# Reading a minibinder interface, swap by swap

The target is a bacterial pyridoxamine 5'-phosphate oxidase N-terminal domain-containing protein.

Target sequence: MECTFIWGPKTGWPVGVLMTYVWRDGRFWVTATSQRKRIAAIRRDPRVSVVVSSHGTDLGPAKGITAKGRAIIHEDQETKDWFYPLCAAANVPVEGKLRNAFEQMLHSERRLVIEVVPEKWITFDAGKMMVDSMAAWKDMGLLD

Starting binder: GIEELIDALSDEALNKLVQTYFAIENAFIEAIEEADDDDDDDDDYDDEEDEIFREVLEEFRKNLPDLAKELGIPLKDVVKIMVEFFYYWFPFIN

Folding the sequences together gives this model.
Amino acid sequence: MECTFIWGPKTGWPVGVLMTYVWRDGRFWVTATSQRKRIAAIRRDPRVSVVVSSHGTDLGPAKGITAKGRAIIHEDQETKDWFYPLCAAANVPVEGKLRNAFEQMLHSERRLVIEVVPEKWITFDAGKMMVDSMAAWKDMGLLD
Amino acid sequence: GIEELIDALSDEALNKLVQTYFAIENAFIEAIEEADDDDDDDDDYDDEEDEIFREVLEEFRKNLPDLAKELGIPLKDVVKIMVEFFYYWFPFIN
Repeated sequence: MECTFIWGPKTGWPVGVLMTYVWRDGRFWVTATSQRKRIAAIRRDPRVSVVVSSHGTDLGPAKGITAKGRAIIHEDQETKDWFYPLCAAANVPVEGKLRNAFEQMLHSERRLVIEVVPEKWITFDAGKMMVDSMAAWKDMGLLD
Repeated sequence: GIEELIDALSDEALNKLVQTYFAIENAFIEAIEEADDDDDDDDDYDDEEDEIFREVLEEFRKNLPDLAKELGIPLKDVVKIMVEFFYYWFPFIN
């Protein structure tokens, strides 16, 4: 489960990186350690965007969603206790030693969990757009 | 592949490799925190961070032959596992 996580730096020039995410309770959940500059940026201005693409999934290419929302930083053990196993499963879908090793690596001393609360959604489905166009072209005799 | 390498490890060997990962991660975090933080562009993965990360990895690379000998596994397998940790996993959670 991979997303693009986008924040607003002090300069106002948007930055985006790839992150593993968990979808739970209508929220996106990601993680980073406290030294990351995105942490300071989010504490200053919590407005963020999350983009999820269908590329490389069973849904096929050309679909995506953008959630514009606000980030909330969690430092408590209660959040980490449920987040770590879900994050490991999102990154390593097959149970076994590999997933367990990944989960162990999440137990960094300075790790934070970032909750993204969606406020506005933008959706894209090129397949739906193209089907409508192809139907019109067929009616015009340009396609069989 | 990497799954087969991890599956073949004893629990003790795997734990030692994960502890090595934490030692490297902590060294990186401490080095970043010690650097001058008057950078106001709030970008992650800038050139300074890349240089610090490379230096930390090089210091720990020198210890990998002794670790491989201690664990009784080929050095090339230890290197492959550490690459998985730091090139394929680390960026998605940090």

The structures and all effects on binding described here come from computational prediction, not from experiments at the bench.

## Helix 2, the acidic loop and the binder's C-terminus

Each step is compared with the reference, the best binder so far, which is initially the starting design. The first swap is Glu25→Thr, in binder helix 2, where the glutamate hydrogen-bonds to target Ser108 and forms a salt bridge with Arg111. This is expected to reduce affinity sharply. Threonine makes no stable contact and the binder shifts, probably because a short, neutral side chain cannot replace the carboxylate.

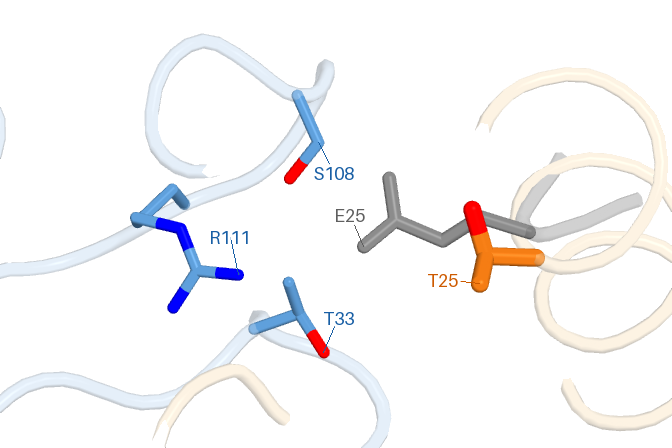
Glu25→Thr near Thr33, Ser108 and Arg111, with the old side chain gray, the new one orange and target residues blue. Only one of the repeated predictions is pictured each time, with dashes for its possible hydrogen bonds; the text goes by what most predictions agree on, which may be fewer bonds.

Next come Phe22→His, Asp43→Arg and Phe92→Ala together. Phe22 lies against target Met105, His107 and Ser108, while Asp43, in the binder's acidic loop, only grazes the target. Phe92, in helix 4, contacts target Glu2, Leu18 and Met19 and makes a main-chain hydrogen bond with Thr20. Predicted affinity hardly moves. His22 packs against Met105 and bonds to its backbone, Arg43 stays peripheral, and Ala92 keeps only the Thr20 bond, suggesting that the ring at 92 is dispensable.

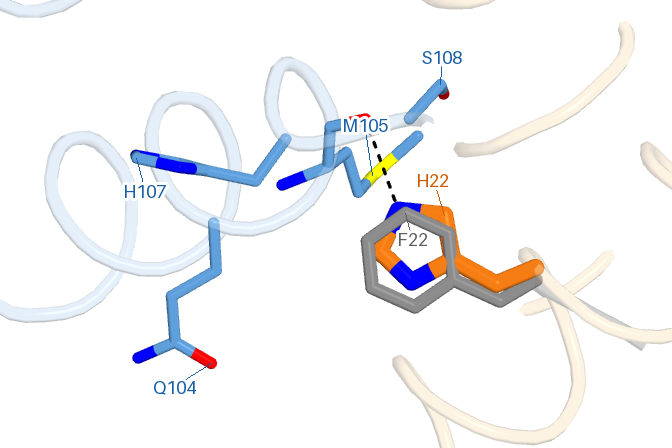
Phe22→His beside target Gln104, Met105, His107 and Ser108.

Asn94→Asp alters the binder's C-terminal residue, which hydrogen-bonds to both backbone and side chain of target Thr33. Affinity is expected to hold steady. Aspartate preserves those bonds and adds a salt bridge to target Arg36, with no evident benefit.

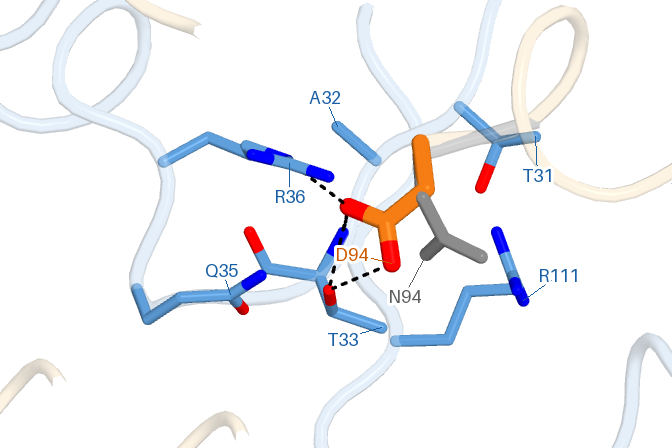
Asn94→Asp among target Thr33, Arg36 and Arg111.

Asp42→Tyr replaces a loop residue that touches target Pro9 and Ala41, bonds to the Lys10 backbone and pairs with Arg44. No real change in affinity is predicted. Tyrosine rests against target Lys37 instead; the loop may be flexible enough to rearrange cheaply.

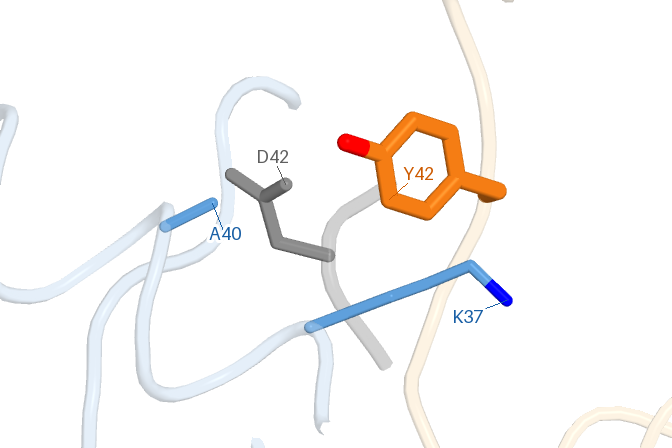
Asp42→Tyr near target Lys37 and Ala40, with the old binder laid onto the new pose.

## Around target Met105

The following step combines Phe22→Ile, Asp43→Trp and Phe85→Met. Both phenylalanines contact target Met105, Phe22 also reaching His107 and Ser108, and Asp43 is marginal. Together they are expected to leave affinity about where it was. Ile22 only brushes the surface, Trp43 finds target Trp13 and Val15, and Met85 stays on Met105, so gains and losses may cancel.

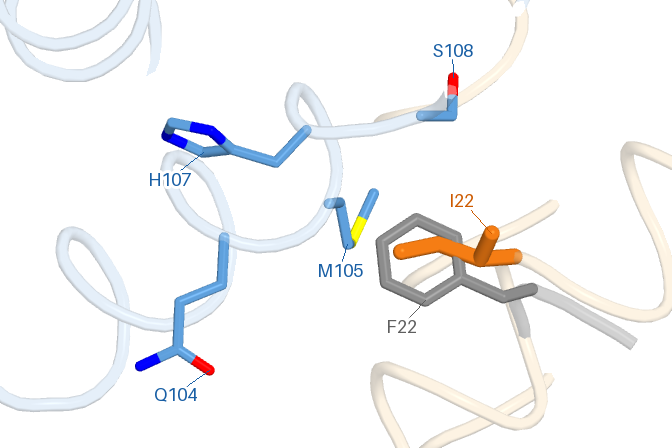
Phe22→Ile facing target Gln104, Met105, His107 and Ser108.

Phe85→Ile, alone, changes that same helix 4 contact with target Met105. It is expected to enhance affinity, and this design becomes the reference. Isoleucine still touches Met105, as binder Leu17 now does, while binder Ile2 reaches target Leu98 and Asp7 bonds through its backbone to target Lys97. The smaller side chain may let the helices settle differently, though other contacts disappear, including binder Asp11's salt bridge with Lys97.

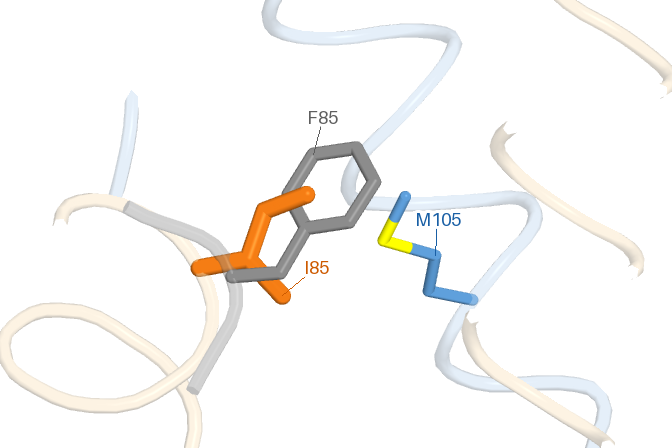
Phe85→Ile against target Met105.

## The target's stretch from Gln35 to Lys37

Ile32→Leu exchanges isomers in helix 2, where the isoleucine leans on target Gln35. The swap is expected to reduce affinity, so Ile32 stays. Leucine still meets Gln35; binder Leu17 loses target Met105, but the contacts offer no clear explanation.

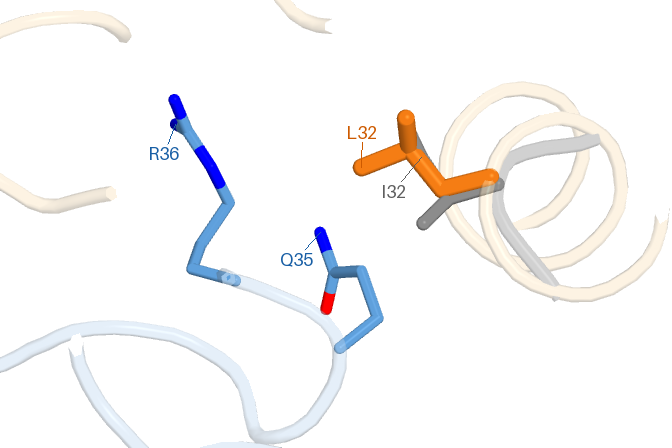
Ile32→Leu beside target Gln35 and Arg36.

Glu49→Lys reverses a charge in helix 3. The glutamate lies along target Arg36 and Lys37, forming a salt bridge with the former and bonding to the backbone of the latter. A large reduction in affinity is expected. Lysine loses these interactions and sits close to Lys37, so repulsion probably compounds the loss.

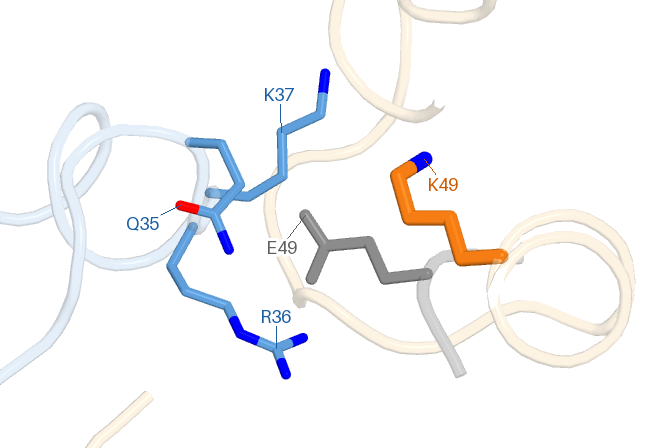
Glu49→Lys near target Gln35, Arg36 and Lys37.

Asp42→Asn neutralizes a residue that, in the current reference, merely skims target Lys37. Predicted affinity is essentially unchanged. Asparagine has no lasting contact, which, like the tyrosine earlier, suggests that little depends on this position.

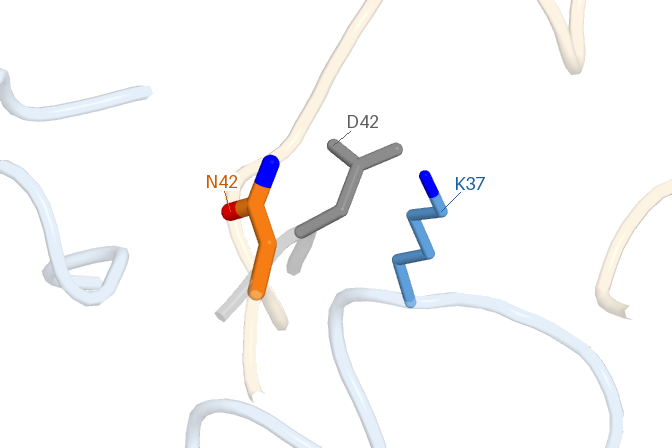
Asp42→Asn near target Lys37.

## Helix 1 and the contacts of helices 2 and 4

In helix 1, Glu3→Ile replaces a side chain resting on target Leu98. The expected effect on affinity is negligible. Despite being hydrophobic, isoleucine scarcely reaches Leu98, so it probably buries little surface.

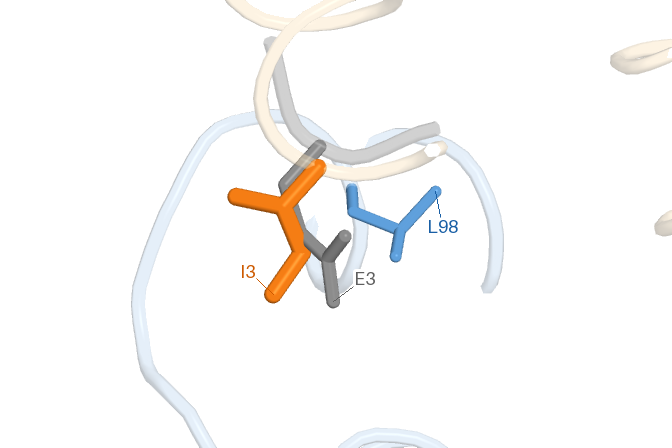
Glu3→Ile beside target Leu98.

Asn94→Ser shortens the terminal residue, which bonds to target Thr33 and now also, through its backbone, to Arg36. Affinity is expected to stay level. Serine gives up Thr33 but makes backbone bonds to target Arg36 and Arg38, so the terminus seems to have alternative ways of docking.

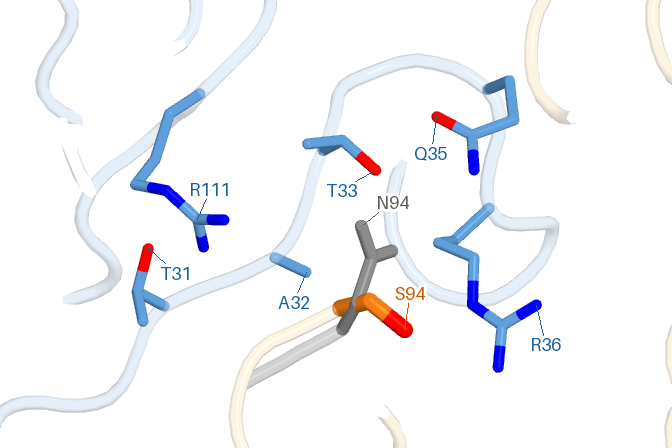
Asn94→Ser among target Thr33, Arg36 and Arg111.

Glu25→Gln, Phe28→Lys and Ile93→Asn arrive together. Glu25 holds target Ser108 and Arg111, Phe28 covers Arg36, and Ile93 nestles among target Thr31, Phe102 and Leu106, its backbone bonded to Arg111. The combination is expected to reduce affinity greatly. The binder moves, Gln25 and Lys28 have no steady partners, and Asn93 makes just a backbone bond to Arg36. Losing the acid at 25 echoes the threonine result, but a polar group in a hydrophobic pocket, or a lysine beside an arginine, could also contribute.

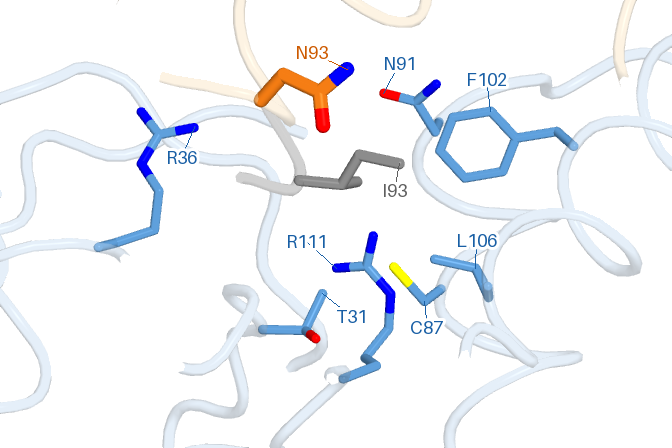
Ile93→Asn with target Thr31, Arg36, Phe102, Leu106 and Arg111.

Another step joins Glu3→Gln, Tyr21→Pro and Ile29→Met. The old residues touch, respectively, target Leu98, Met105, and the pair Gln35 and Arg110. Here the prediction is a steep reduction in affinity. The pose shifts, Gln3 and Pro21 lose their contacts, and Met29 retains only Gln35. Proline, which disrupts a helix's backbone hydrogen bonding, is a plausible culprit but is not tested alone.

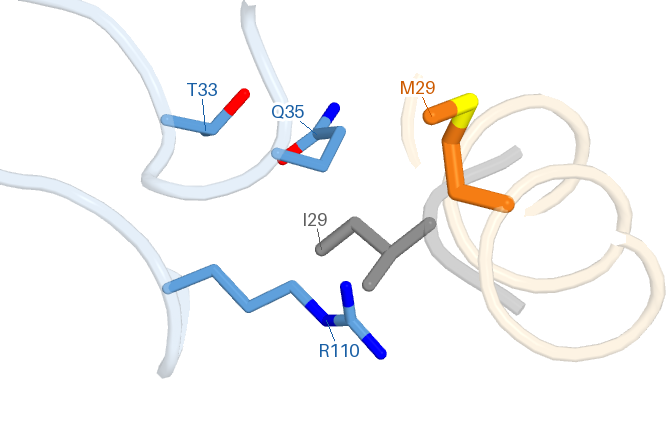
Ile29→Met near target Thr33, Gln35 and Arg110.

Glu3→Pro, Trp89→Tyr and Asn94→Ser then change both ends of the binder. Glu3 touches target Leu98, Trp89 lies on Leu98, Phe102 and Met105, and Asn94 bonds to Thr33 and Arg36. This set is expected to reduce affinity severely. The complex cannot be modelled reliably, so there are no contacts to interpret. Ser94 was tolerated alone, which casts suspicion on the other swaps or on the combination.

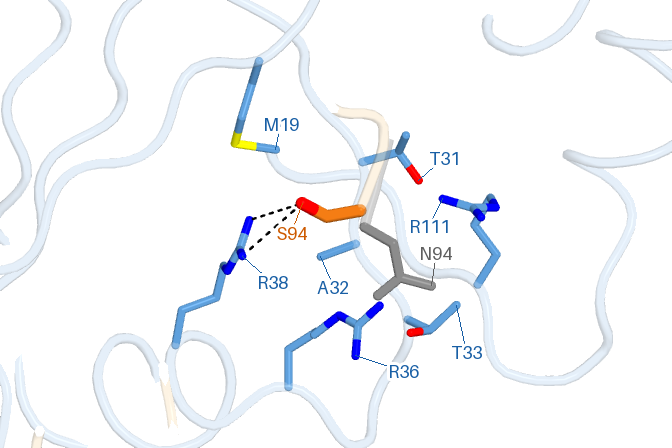
Asn94→Ser with target Thr33, Arg36, Arg38 and Arg111.

Ile6→Val trims a helix 1 side chain that sits against target Lys97 and Leu98. The expected affinity is much the same. Valine keeps both contacts, so the extra carbon appears unnecessary.

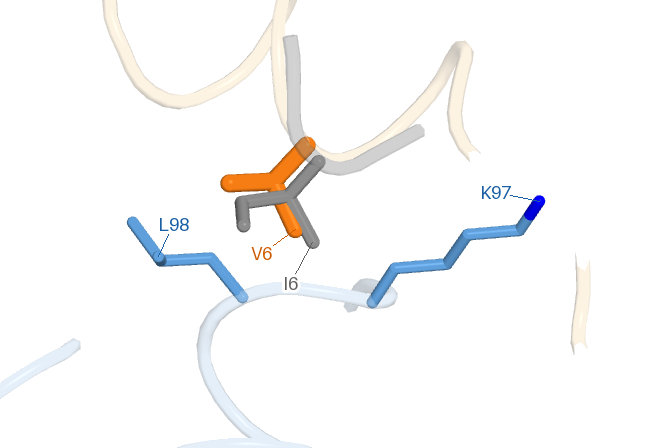
Ile6→Val against target Lys97 and Leu98.

Now Asp7→Glu, Trp89→Tyr and Phe92→Lys are combined. The Asp7 backbone bonds to target Lys97, Trp89 covers Leu98, Phe102 and Met105, and Phe92 contacts Glu2, Leu18 and Met19 while bonding to Thr20. The trio is expected to enhance affinity and is carried forward as the reference. Glu7 adds packing against Lys97 and a bond to its backbone. Tyr89 trades Met105 for target Asn91 and Val92, and Lys92 forms a salt bridge with target Glu2, keeping Met19 and Thr20 but losing Leu18. Charge pairing and a better fit could both help, and no single swap can take the credit. Tyrosine at 89 is evidently acceptable, making Pro3 the likelier problem earlier.

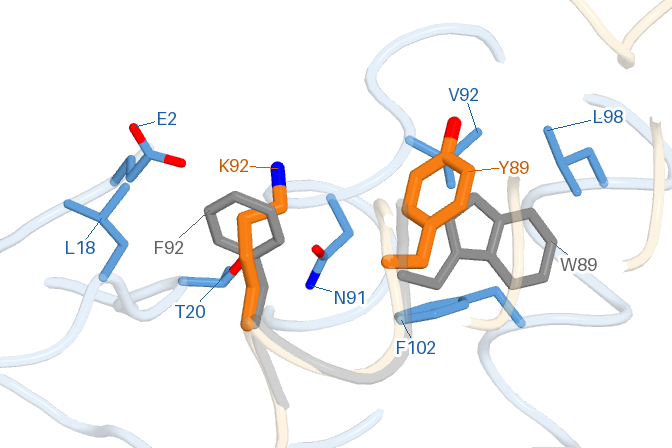
Phe92→Lys and Trp89→Tyr among target Glu2, Leu18, Thr20, Asn91, Val92, Leu98 and Phe102.

## Around the target's arginines

Ala8→Ser, Ile29→Leu and Asp50→Lys follow. Ala8 has no stable target contact, Ile29 touches target Gln35 and Arg110, and Asp50, in helix 3, forms a salt bridge with target Arg36. Together they are expected to reduce affinity substantially. Ser8 remains uninvolved, Leu29 loses Arg110 as methionine did, and Lys50 finds no partner. The charge reversal resembles that at position 49 and is a likely cause, though Leu29 may share the blame.

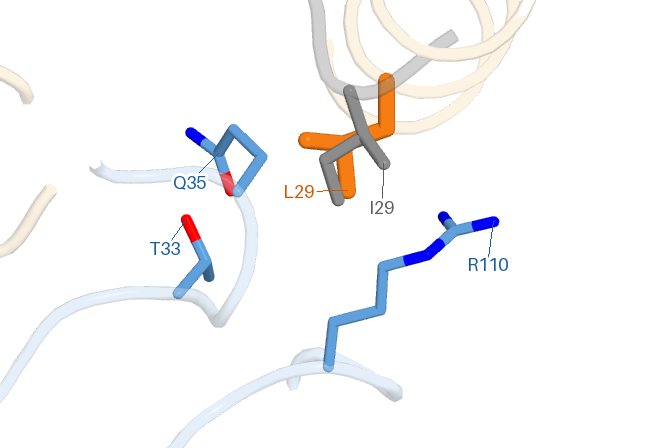
Ile29→Leu near target Thr33, Gln35 and Arg110.

Asp44→Ile changes the loop residue that now contacts target Pro9 and Ala41, bonds to the Lys10 backbone and pairs with Arg44, as Asp42 did at the start. It is expected to reduce affinity and is not kept. Isoleucine only grazes target Arg36, and binder Tyr45 loses target Val15. The aspartate probably anchors the loop in this reference, which a hydrocarbon side chain cannot do in the same way.

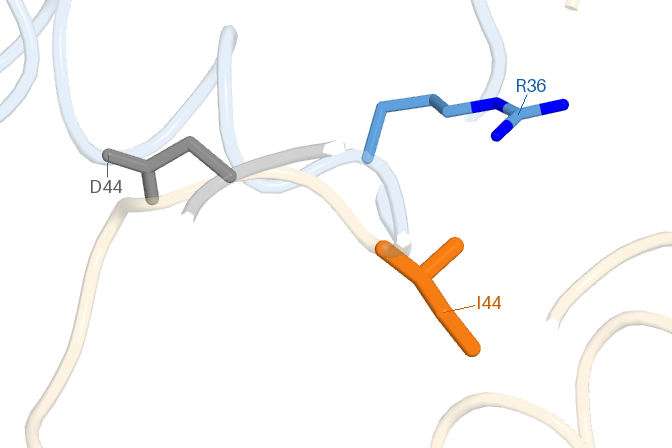
Asp44→Ile near target Arg36, with the old binder laid onto the new pose.

## The resulting complex

The best design carries Phe85→Ile, Asp7→Glu, Trp89→Tyr and Phe92→Lys. Its interface is confidently modelled, and these swaps together are expected to enhance affinity greatly over the start.

Final binder: GIEELIEALSDEALNKLVQTYFAIENAFIEAIEEADDDDDDDDDYDDEEDEIFREVLEEFRKNLPDLAKELGIPLKDVVKIMVEIFYYYFPKIN

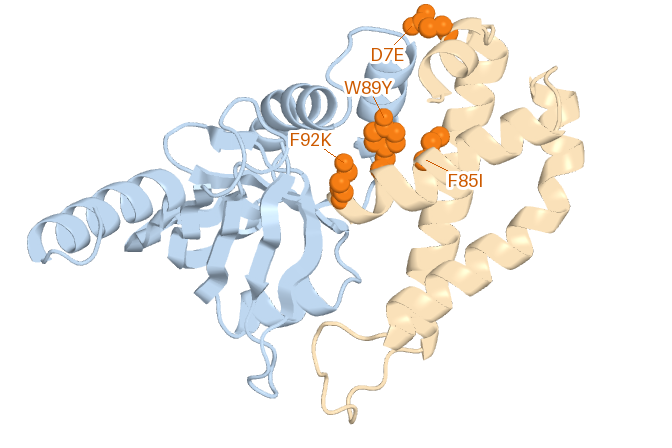
The whole final complex, with the target pale blue, the binder pale orange and side chains that differ from the start as orange spheres.

## What this target wants

The predictions favor acids facing the target's basic residues: binder Glu25 at Ser108 and Arg111, Glu49 and Asp50 at Arg36, and, in the final pose, Asp44 at Arg44. The single swaps at 25, 44 and 49 give the firmest evidence.

They also favor hydrophobic cover for the target helix bearing Leu98, Phe102, Met105 and Leu106, supplied by binder Ile6, Tyr21, Phe22, Tyr89 and Ile93. Isoleucine is preferred to phenylalanine at 85, although it no longer touches Met105 in the final model, and to leucine at 32. Lys92 opposite target Glu2 and Glu7 at target Lys97 are supported as a set with Tyr89. Binder positions 42, 43 and 94 look tolerant.

The predictions argue against removing those acids or placing lysine near target Arg36 and Lys37. More tentatively, since these swaps came only in combinations, they discourage helical prolines, a polar residue at 93 and replacements for Ile29.